The target is an ACT domain-containing protein from Desulfovibrionales.

Target sequence: MKKFVLSVIGQDKPGILARISTILFSHGCNIEDVSQTILQTEFASIFVVLNPLDRPLETIGAELNSVLGGMGLSAHLRPMSVPAVPEDAPTQPFVITTRGLDKPGTISAVTTGIAALNCNVVNFRAIITQETGEDEMIMIFEVDVPPSVEHRHLRQKMQDVCAPLALTVSVQHRDIFETIHRI

Starting binder sequence: NELRSMLRLAERMLRRFRRELRRARRRGDRRRERRLENGYDIVIRLINMLRDMIREEEEEEAQ

The two are predicted to dock like this:
Amino acid sequence: MKKFVLSVIGQDKPGILARISTILFSHGCNIEDVSQTILQTEFASIFVVLNPLDRPLETIGAELNSVLGGMGLSAHLRPMSVPAVPEDAPTQPFVITTRGLDKPGTISAVTTGIAALNCNVVNFRAIITQETGEDEMIMIFEVDVPPSVEHRHLRQKMQDVCAPLALTVSVQHRDIFETIHRI
Amino acid sequence: NELRSMLRLAERMLRRFRRELRRARRRGDRRRERRLENGYDIVIRLINMLRDMIREEEEEEAQ
Repeated sequence: MKKFVLSVIGQDKPGILARISTILFSHGCNIEDVSQTILQTEFASIFVVLNPLDRPLETIGAELNSVLGGMGLSAHLRPMSVPAVPEDAPTQPFVITTRGLDKPGTISAVTTGIAALNCNVVNFRAIITQETGEDEMIMIFEVDVPPSVEHRHLRQKMQDVCAPLALTVSVQHRDIFETIHRI
Repeated sequence: NELRSMLRLAERMLRRFRRELRRARRRGDRRRERRLENGYDIVIRLINMLRDMIREEEEEEAQ
């Protein structure tokens, strides 16, 4: 069975889901799952799409981008391989906490560093504090860390990413974090 | 390129979610806070996927 992931982001307008669904159906595809969100005038979504006829993704993508581009949306399609047998790779739950001023690119830099170690962010919270008279942001990332990544390597990578941004960072296993911070 | 443009849009959207979360928390609006947290999670997942795709393109170009 062939599947692909469709990512869509841009301006929110009436009828986006209907337009996407109509295009996908015309190529013999079915939507298996949708995660979407809207904030003010912006739309973001992730679709898992069944492609049982194995239609060329370039053809489907060209039509999607032609139609959605006229609506101020961008779309990208990525093939999904169907795993023969799901594997439970053991990961360890970690919490990465950063503190510093809310500057453009800060979240991007931190999440890029996390992704560079093949870690997965499974939850995120931001807390605003005014202890210094300006809005500081505490970011809390809950992360699944693969067994190949040692705690000291993760800590070092996060320190390397955060130091140039004037962010303080801590990296703790979730069990230790819960003991200290009661989350 | 297209992936990088989408990533910049997603990062901008994430910043807007942060601002709206701050507002909802100050007002004690727990229902809106939960909706915003769900949307924030979706945008984080999108950012991670876009970064993976960009990394894969860079690896292919280096071969």

All structures and binding outcomes here are computed predictions, not laboratory measurements.

## Mutant 1

Tyr40, in the binder's second helix, rests against target Phe124. What does Tyr40Asn do?

Result: The mutant underperforms in silico, so the starting design remains the template. Asn40 makes no lasting contact, probably being too short and polar to cover a hydrophobic ring.

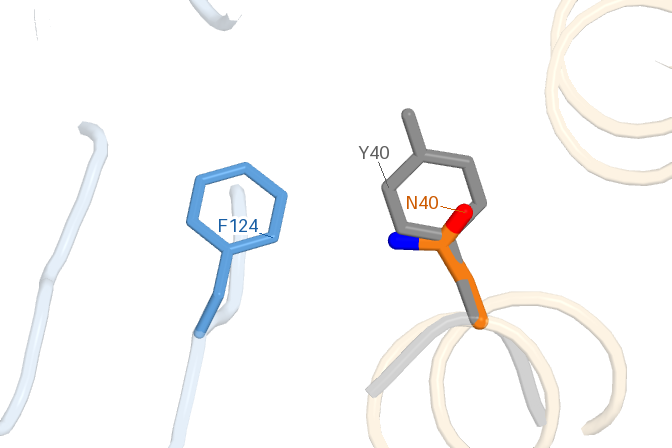
Tyr40Asn near target Phe124, with the old side chain gray, the new one orange and target residues blue. The close-ups each come from a single predicted structure, whose polar contacts are dashed; the text counts only contacts that most of the models share.

## Mutant 2

Glu2, at the start of the binder's first helix, has no stable target contact. Does Glu2His matter?

Result: This is a better predicted binder and becomes the template. His2 lies against target Ser74 and hydrogen-bonds to the Ala75 backbone, likely anchoring the helix end to that strand. Binder Leu46 also gains contact with target Ser7.

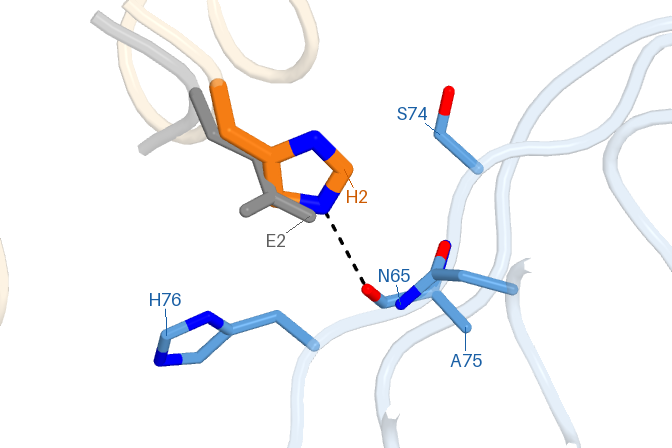
Glu2His with target Asn65, Ser74, Ala75 and His76.

## Mutant 3

Binder Arg16 forms a salt bridge with target Glu42, while Arg45 hydrogen-bonds to target Ser35 and touches Ile46. How do Arg16Asn and Arg45Tyr fare?

Result: The pair is predicted to diminish binding and is dropped. Asn16 hydrogen-bonds to Glu42, and Tyr45 keeps only Ile46. The binder shifts, losing contacts with target Ile107, Phe124 and Ala126, which may explain the decline.

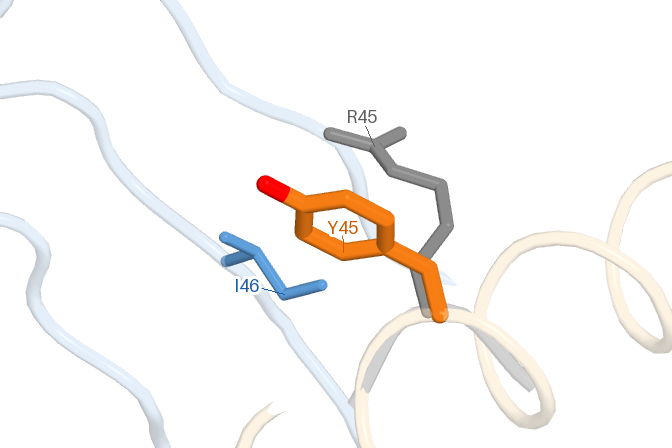
Arg45Tyr beside target Ile46.

## Mutant 4

Binder Gly39 grazes target Thr37, and Tyr40 packs against target Ile107 and Phe124. What follows from Gly39Asn with Tyr40Trp?

Result: The mutant is a far poorer predicted binder, with no reliable placement on the target. Both edits add bulk, and either might crowd the interface. The template stands.

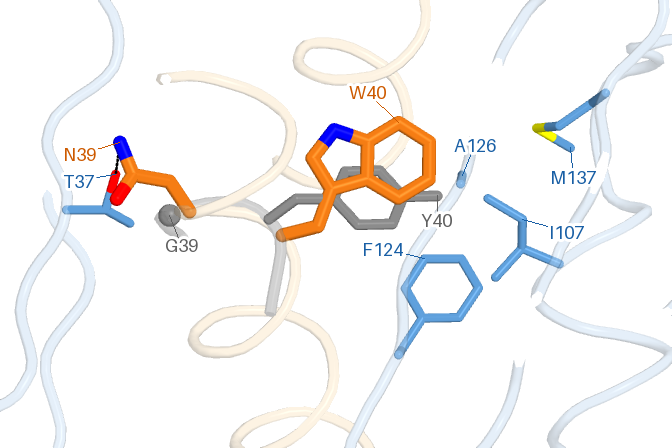
Gly39Asn and Tyr40Trp with target Thr37, Ile107, Phe124, Ala126 and Met137.

## Mutant 5

In the binder's second helix, Glu37 brushes target Ala126, and Leu46 sits on target Ser7, Ile9 and Ile46. What about Glu37Gln and Leu46Met?

Result: The mutant outperforms the template in silico and replaces it. Gln37 hydrogen-bonds to the Ala126 backbone and touches target Ile127, while Met46 extends its packing to target Ala44 and Ser45. Binder Tyr40 trades target Ile107 and Phe124 for Asp102 and Ile128. The amide's ability to donate hydrogen bonds and methionine's flexible reach could each help.

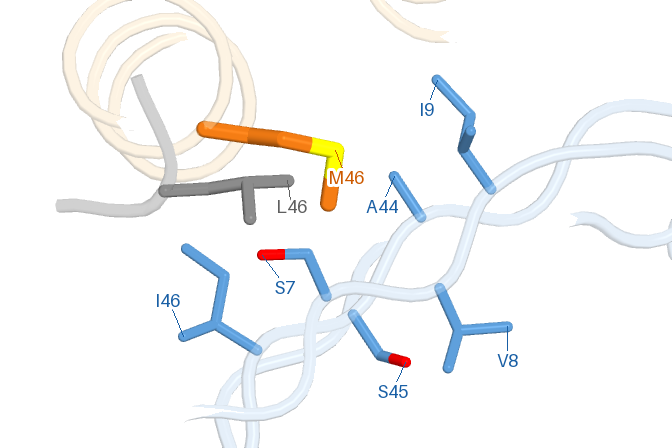
Leu46Met with target Ser7, Val8, Ile9, Ala44, Ser45 and Ile46.

## Mutant 6

Binder Met6 spans target Ser7, Ile9 and Ser74 through His76, and Arg22 pairs with target Asp135. What happens with Met6Leu and Arg22Tyr?

Result: Predicted binding is greatly diminished, and both edits are discarded. The binder's position becomes uncertain. Branched leucine may fit methionine's site poorly, or the loss of arginine's charge may be responsible.

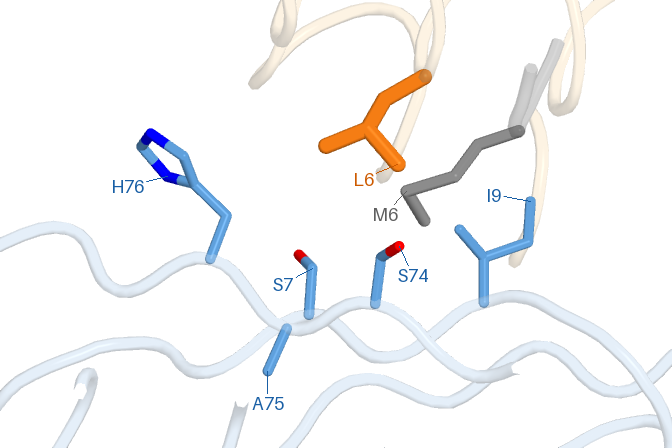
Met6Leu with target Ser7, Ile9, Ser74, Ala75 and His76.

## Mutant 7

In the first helix, binder Leu9 touches target Ile9, while Arg16 bonds to target Gln40 and Glu42. What is the effect of Leu9Ala and Arg16Ala?

Result: Predicted binding is about unchanged, and the template stays. Ala9 still reaches Ile9, whereas Ala16 only skims target Leu39. The Glu42 salt bridge appears dispensable, so its loss alone is unlikely to explain mutant 3.

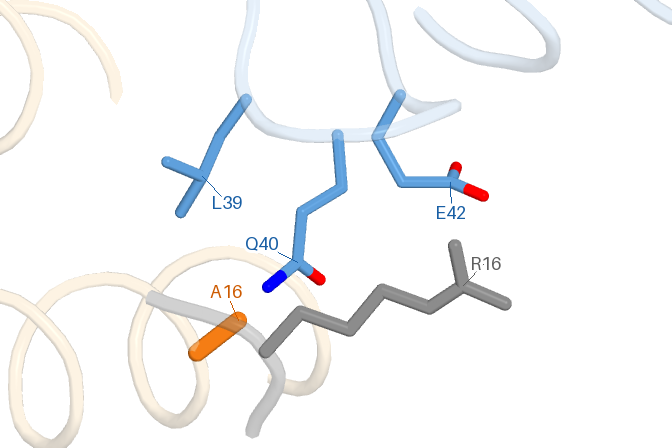
Arg16Ala with target Leu39, Gln40 and Glu42.

## Mutant 8

Binder Phe17 covers target Thr37 and Leu39, and Gly39 lightly touches Thr37. How does the design respond to Phe17Tyr and Gly39Ile?

Result: It underperforms badly in silico, and neither edit is kept. The binder docks differently, with Tyr17 grazing target Ile128 and Ile39 lacking a steady partner. The added hydroxyl or the branched side chain may not fit the original arrangement.

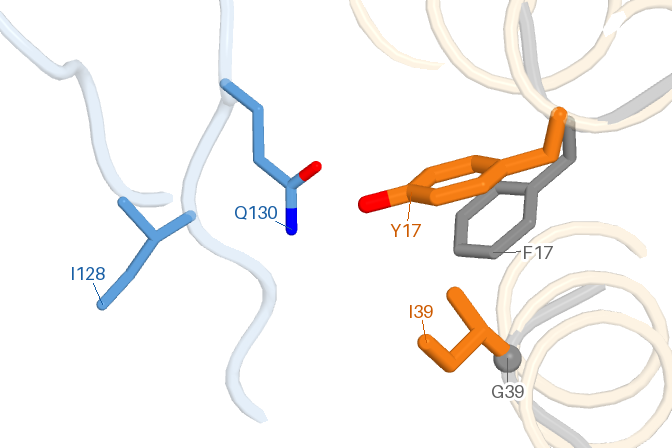
Phe17Tyr and Gly39Ile with target Ile128 and Gln130.

## Mutant 9

Binder Met13 lies across target Thr37, Glu42, Phe43 and Ala44, a helical turn from Arg16 and its bonds to target Gln40 and Glu42. Where do Met13Gln and Arg16His lead?

Result: They give a much poorer predicted binder with no dependable pose, and are set aside. Since alanine was tolerated at 16, burying a polar amide at 13 is the likelier cause, though histidine could contribute.

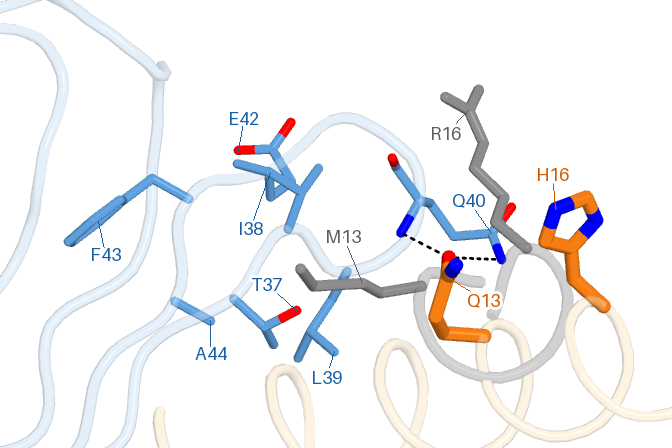
Met13Gln and Arg16His with target Thr37 through Gln40 and Glu42 through Ala44.

## Mutant 10

Binder Gly39 sits by target Thr37, and Met46 contacts target Ser7, Ile9 and Ala44 through Ile46. What comes of Gly39Gln and Met46Trp?

Result: These edits are predicted to diminish binding sharply, so the template holds. No convincing pose emerges. Tryptophan may be too large against these strands, but every replacement of Gly39 so far has also accompanied a steep drop.

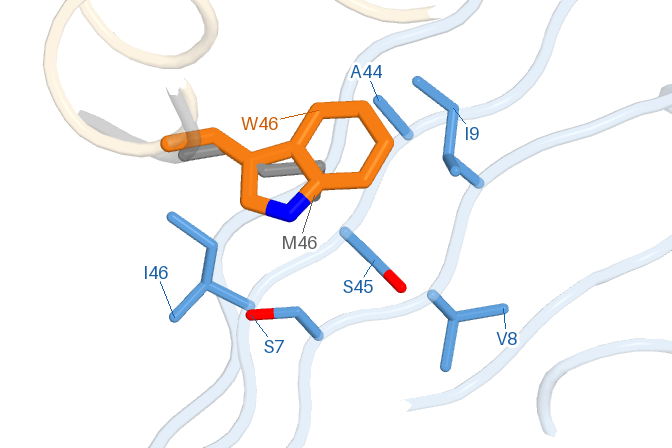
Met46Trp, overlaid on the template's pose, with target Ser7, Val8, Ile9, Ala44, Ser45 and Ile46.

## Mutant 11

Binder His2 engages target Ser74 and Ala75, while Phe17 rests on target Thr37 and Leu39. How do His2Asn and Phe17Trp compare?

Result: The mutant underperforms by a wide margin in silico and is dropped. Asn2 loses the contacts that accompanied mutant 2's gain. Trp17 adds target Ile38, but binder Met13 loses target Phe43, hinting that the larger ring disturbs nearby packing.

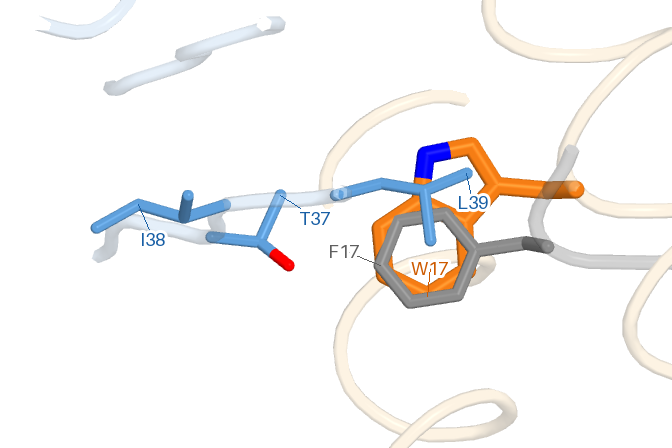
Phe17Trp with target Thr37, Ile38 and Leu39.

## Mutant 12

Binder Phe17 contacts target Thr37 and Leu39, and Met49 lies on target Val5 and Ile46. What changes with Phe17Leu and Met49Leu?

Result: The mutant performs about equally in silico, leaving the template in place. Leu17 retains Leu39, and Leu49 makes only glancing contacts. A smaller hydrophobic residue seems sufficient at 17.

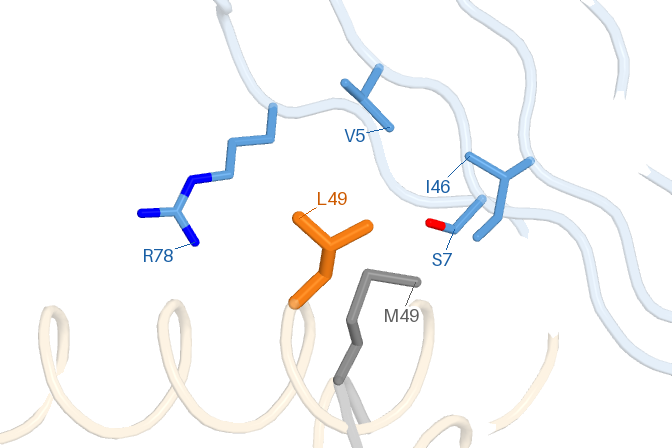
Met49Leu with target Val5, Ser7, Ile46 and Arg78.

## Mutant 13

Binder Arg25 touches target Ile128 and hydrogen-bonds to its backbone, while Met49 meets target Val5 and Ile46. What do Arg25Met and Met49Ser bring?

Result: Predicted binding hardly moves, and the edits are not adopted. Met25 packs along target Ala126 through Ile128, perhaps offsetting the lost bond. Ser49 merely brushes target Arg78, suggesting that packing at 49 contributes little.

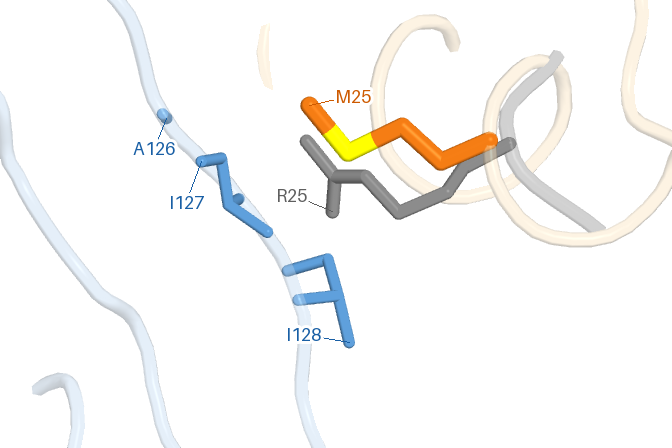
Arg25Met with target Ala126, Ile127 and Ile128.

## Mutant 14

Binder Tyr40 hydrogen-bonds to target Asp102 and touches Ala126 and Ile128; further along the helix, Met53 leans on target His76 and Arg78. What is the outcome of Tyr40Phe and Met53Ser?

Result: Together they are predicted to boost binding, making this the template. Phe40 settles on target Ile107 and Phe124, and Ser53 hydrogen-bonds to His76 and Arg78. Binder Arg22 now pairs with Asp102, and Arg51 bonds to target Ser108. Each new side chain plausibly suits its surroundings, one greasy and one polar, but their contributions cannot be separated.

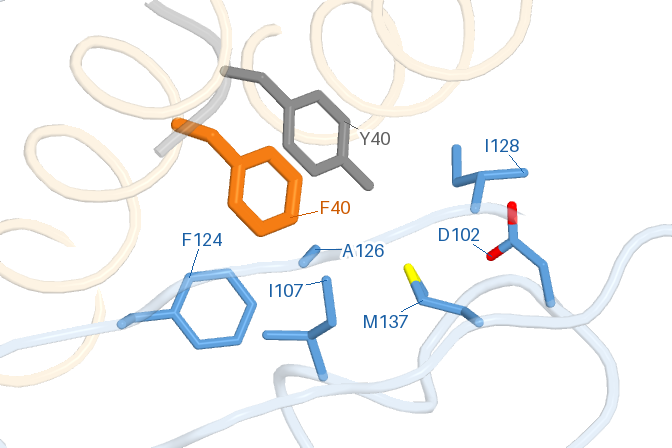
Tyr40Phe with target Asp102, Ile107, Phe124, Ala126, Ile128 and Met137.

## Mutant 15

Binder Glu20 skims target Leu39 and Gln40, and Met49 contacts target Val5, Ile46 and Arg78. How do Glu20Asp and Met49Lys perform?

Result: The mutant is a poorer predicted binder and is not retained. Asp20 still grazes Leu39, while Lys49 keeps Val5 and Ile46 but loses Arg78. Because leucine and serine were tolerated at 49, a positive charge near Arg78 is a plausible cause, although Asp20 is not cleared.

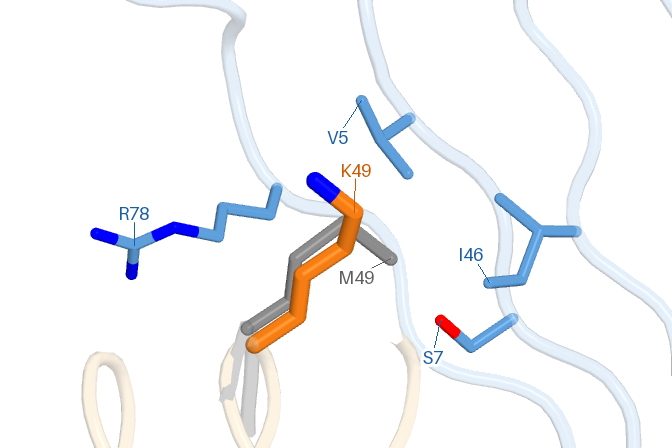
Met49Lys with target Val5, Ser7, Ile46 and Arg78.

## Mutant 16

Binder Arg18 pairs with target Asp102 and touches Ile107 and Met137, while Ile42 lies on target Ser35 through Thr37 and Ile46. What do Arg18Tyr and Ile42Tyr do?

Result: The mutant underperforms heavily in silico, and the template remains. Tyr18 swaps the salt bridge for a hydrogen bond and adds target Phe124. Tyr42 hydrogen-bonds to target Ser35 and the Ile46 backbone, while binder Arg51 loses its bond to target Ser108. These mostly richer contacts do not readily explain so large a drop.

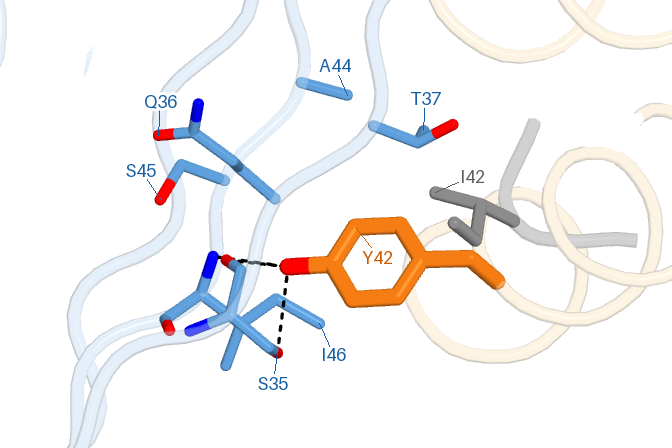
Ile42Tyr with target Ser35, Gln36, Thr37, Ala44, Ser45 and Ile46.

## What the predictions favor

Mutant 14 is the best design overall and a far better predicted binder than the start. It carries Glu2His, Glu37Gln, Tyr40Phe, Leu46Met and Met53Ser.

Final binder sequence: NHLRSMLRLAERMLRRFRRELRRARRRGDRRRERRLQNGFDIVIRMINMLRDSIREEEEEEAQ

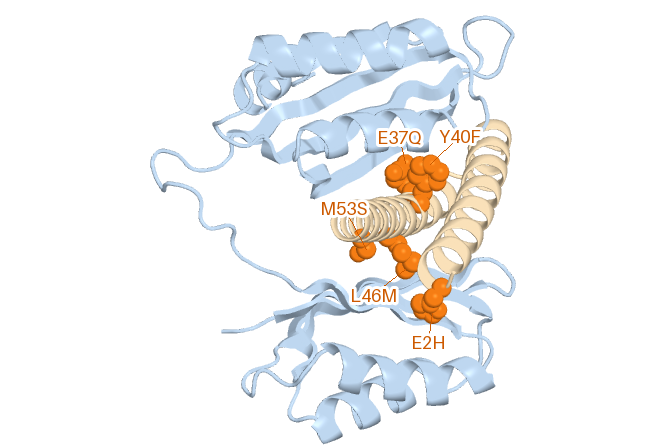
The final complex, with the target pale blue, the binder pale orange and side chains that differ from the start as orange spheres.

The predictions favor hydrophobic side chains of moderate size on the target's strands: binder Met6, Met13, Ile42 and Met46 over the surface around target Ile9, Thr37, Ala44 and Ile46, with phenylalanine or leucine at 17 on target Leu39. Binder Phe40 suits the patch at target Ile107 and Phe124.

Around this packing, they favor polar partners: binder His2 for the target's Ala75 backbone, Gln37 for its Phe124 and Ala126 backbone, Ser53 for its His76 and Arg78, and Arg18 and Arg22 for its Asp102. Of the retained edits, only Glu2His was tested alone. Binder positions 9, 16, 25 and 49 appear more forgiving.

The predictions disfavor asparagine at binder position 40. With less certainty, because the edits came in pairs, they also argue against replacing Gly39, larger rings at 17, 40, 42 or 46, a polar residue at 13, and positive charge at 49.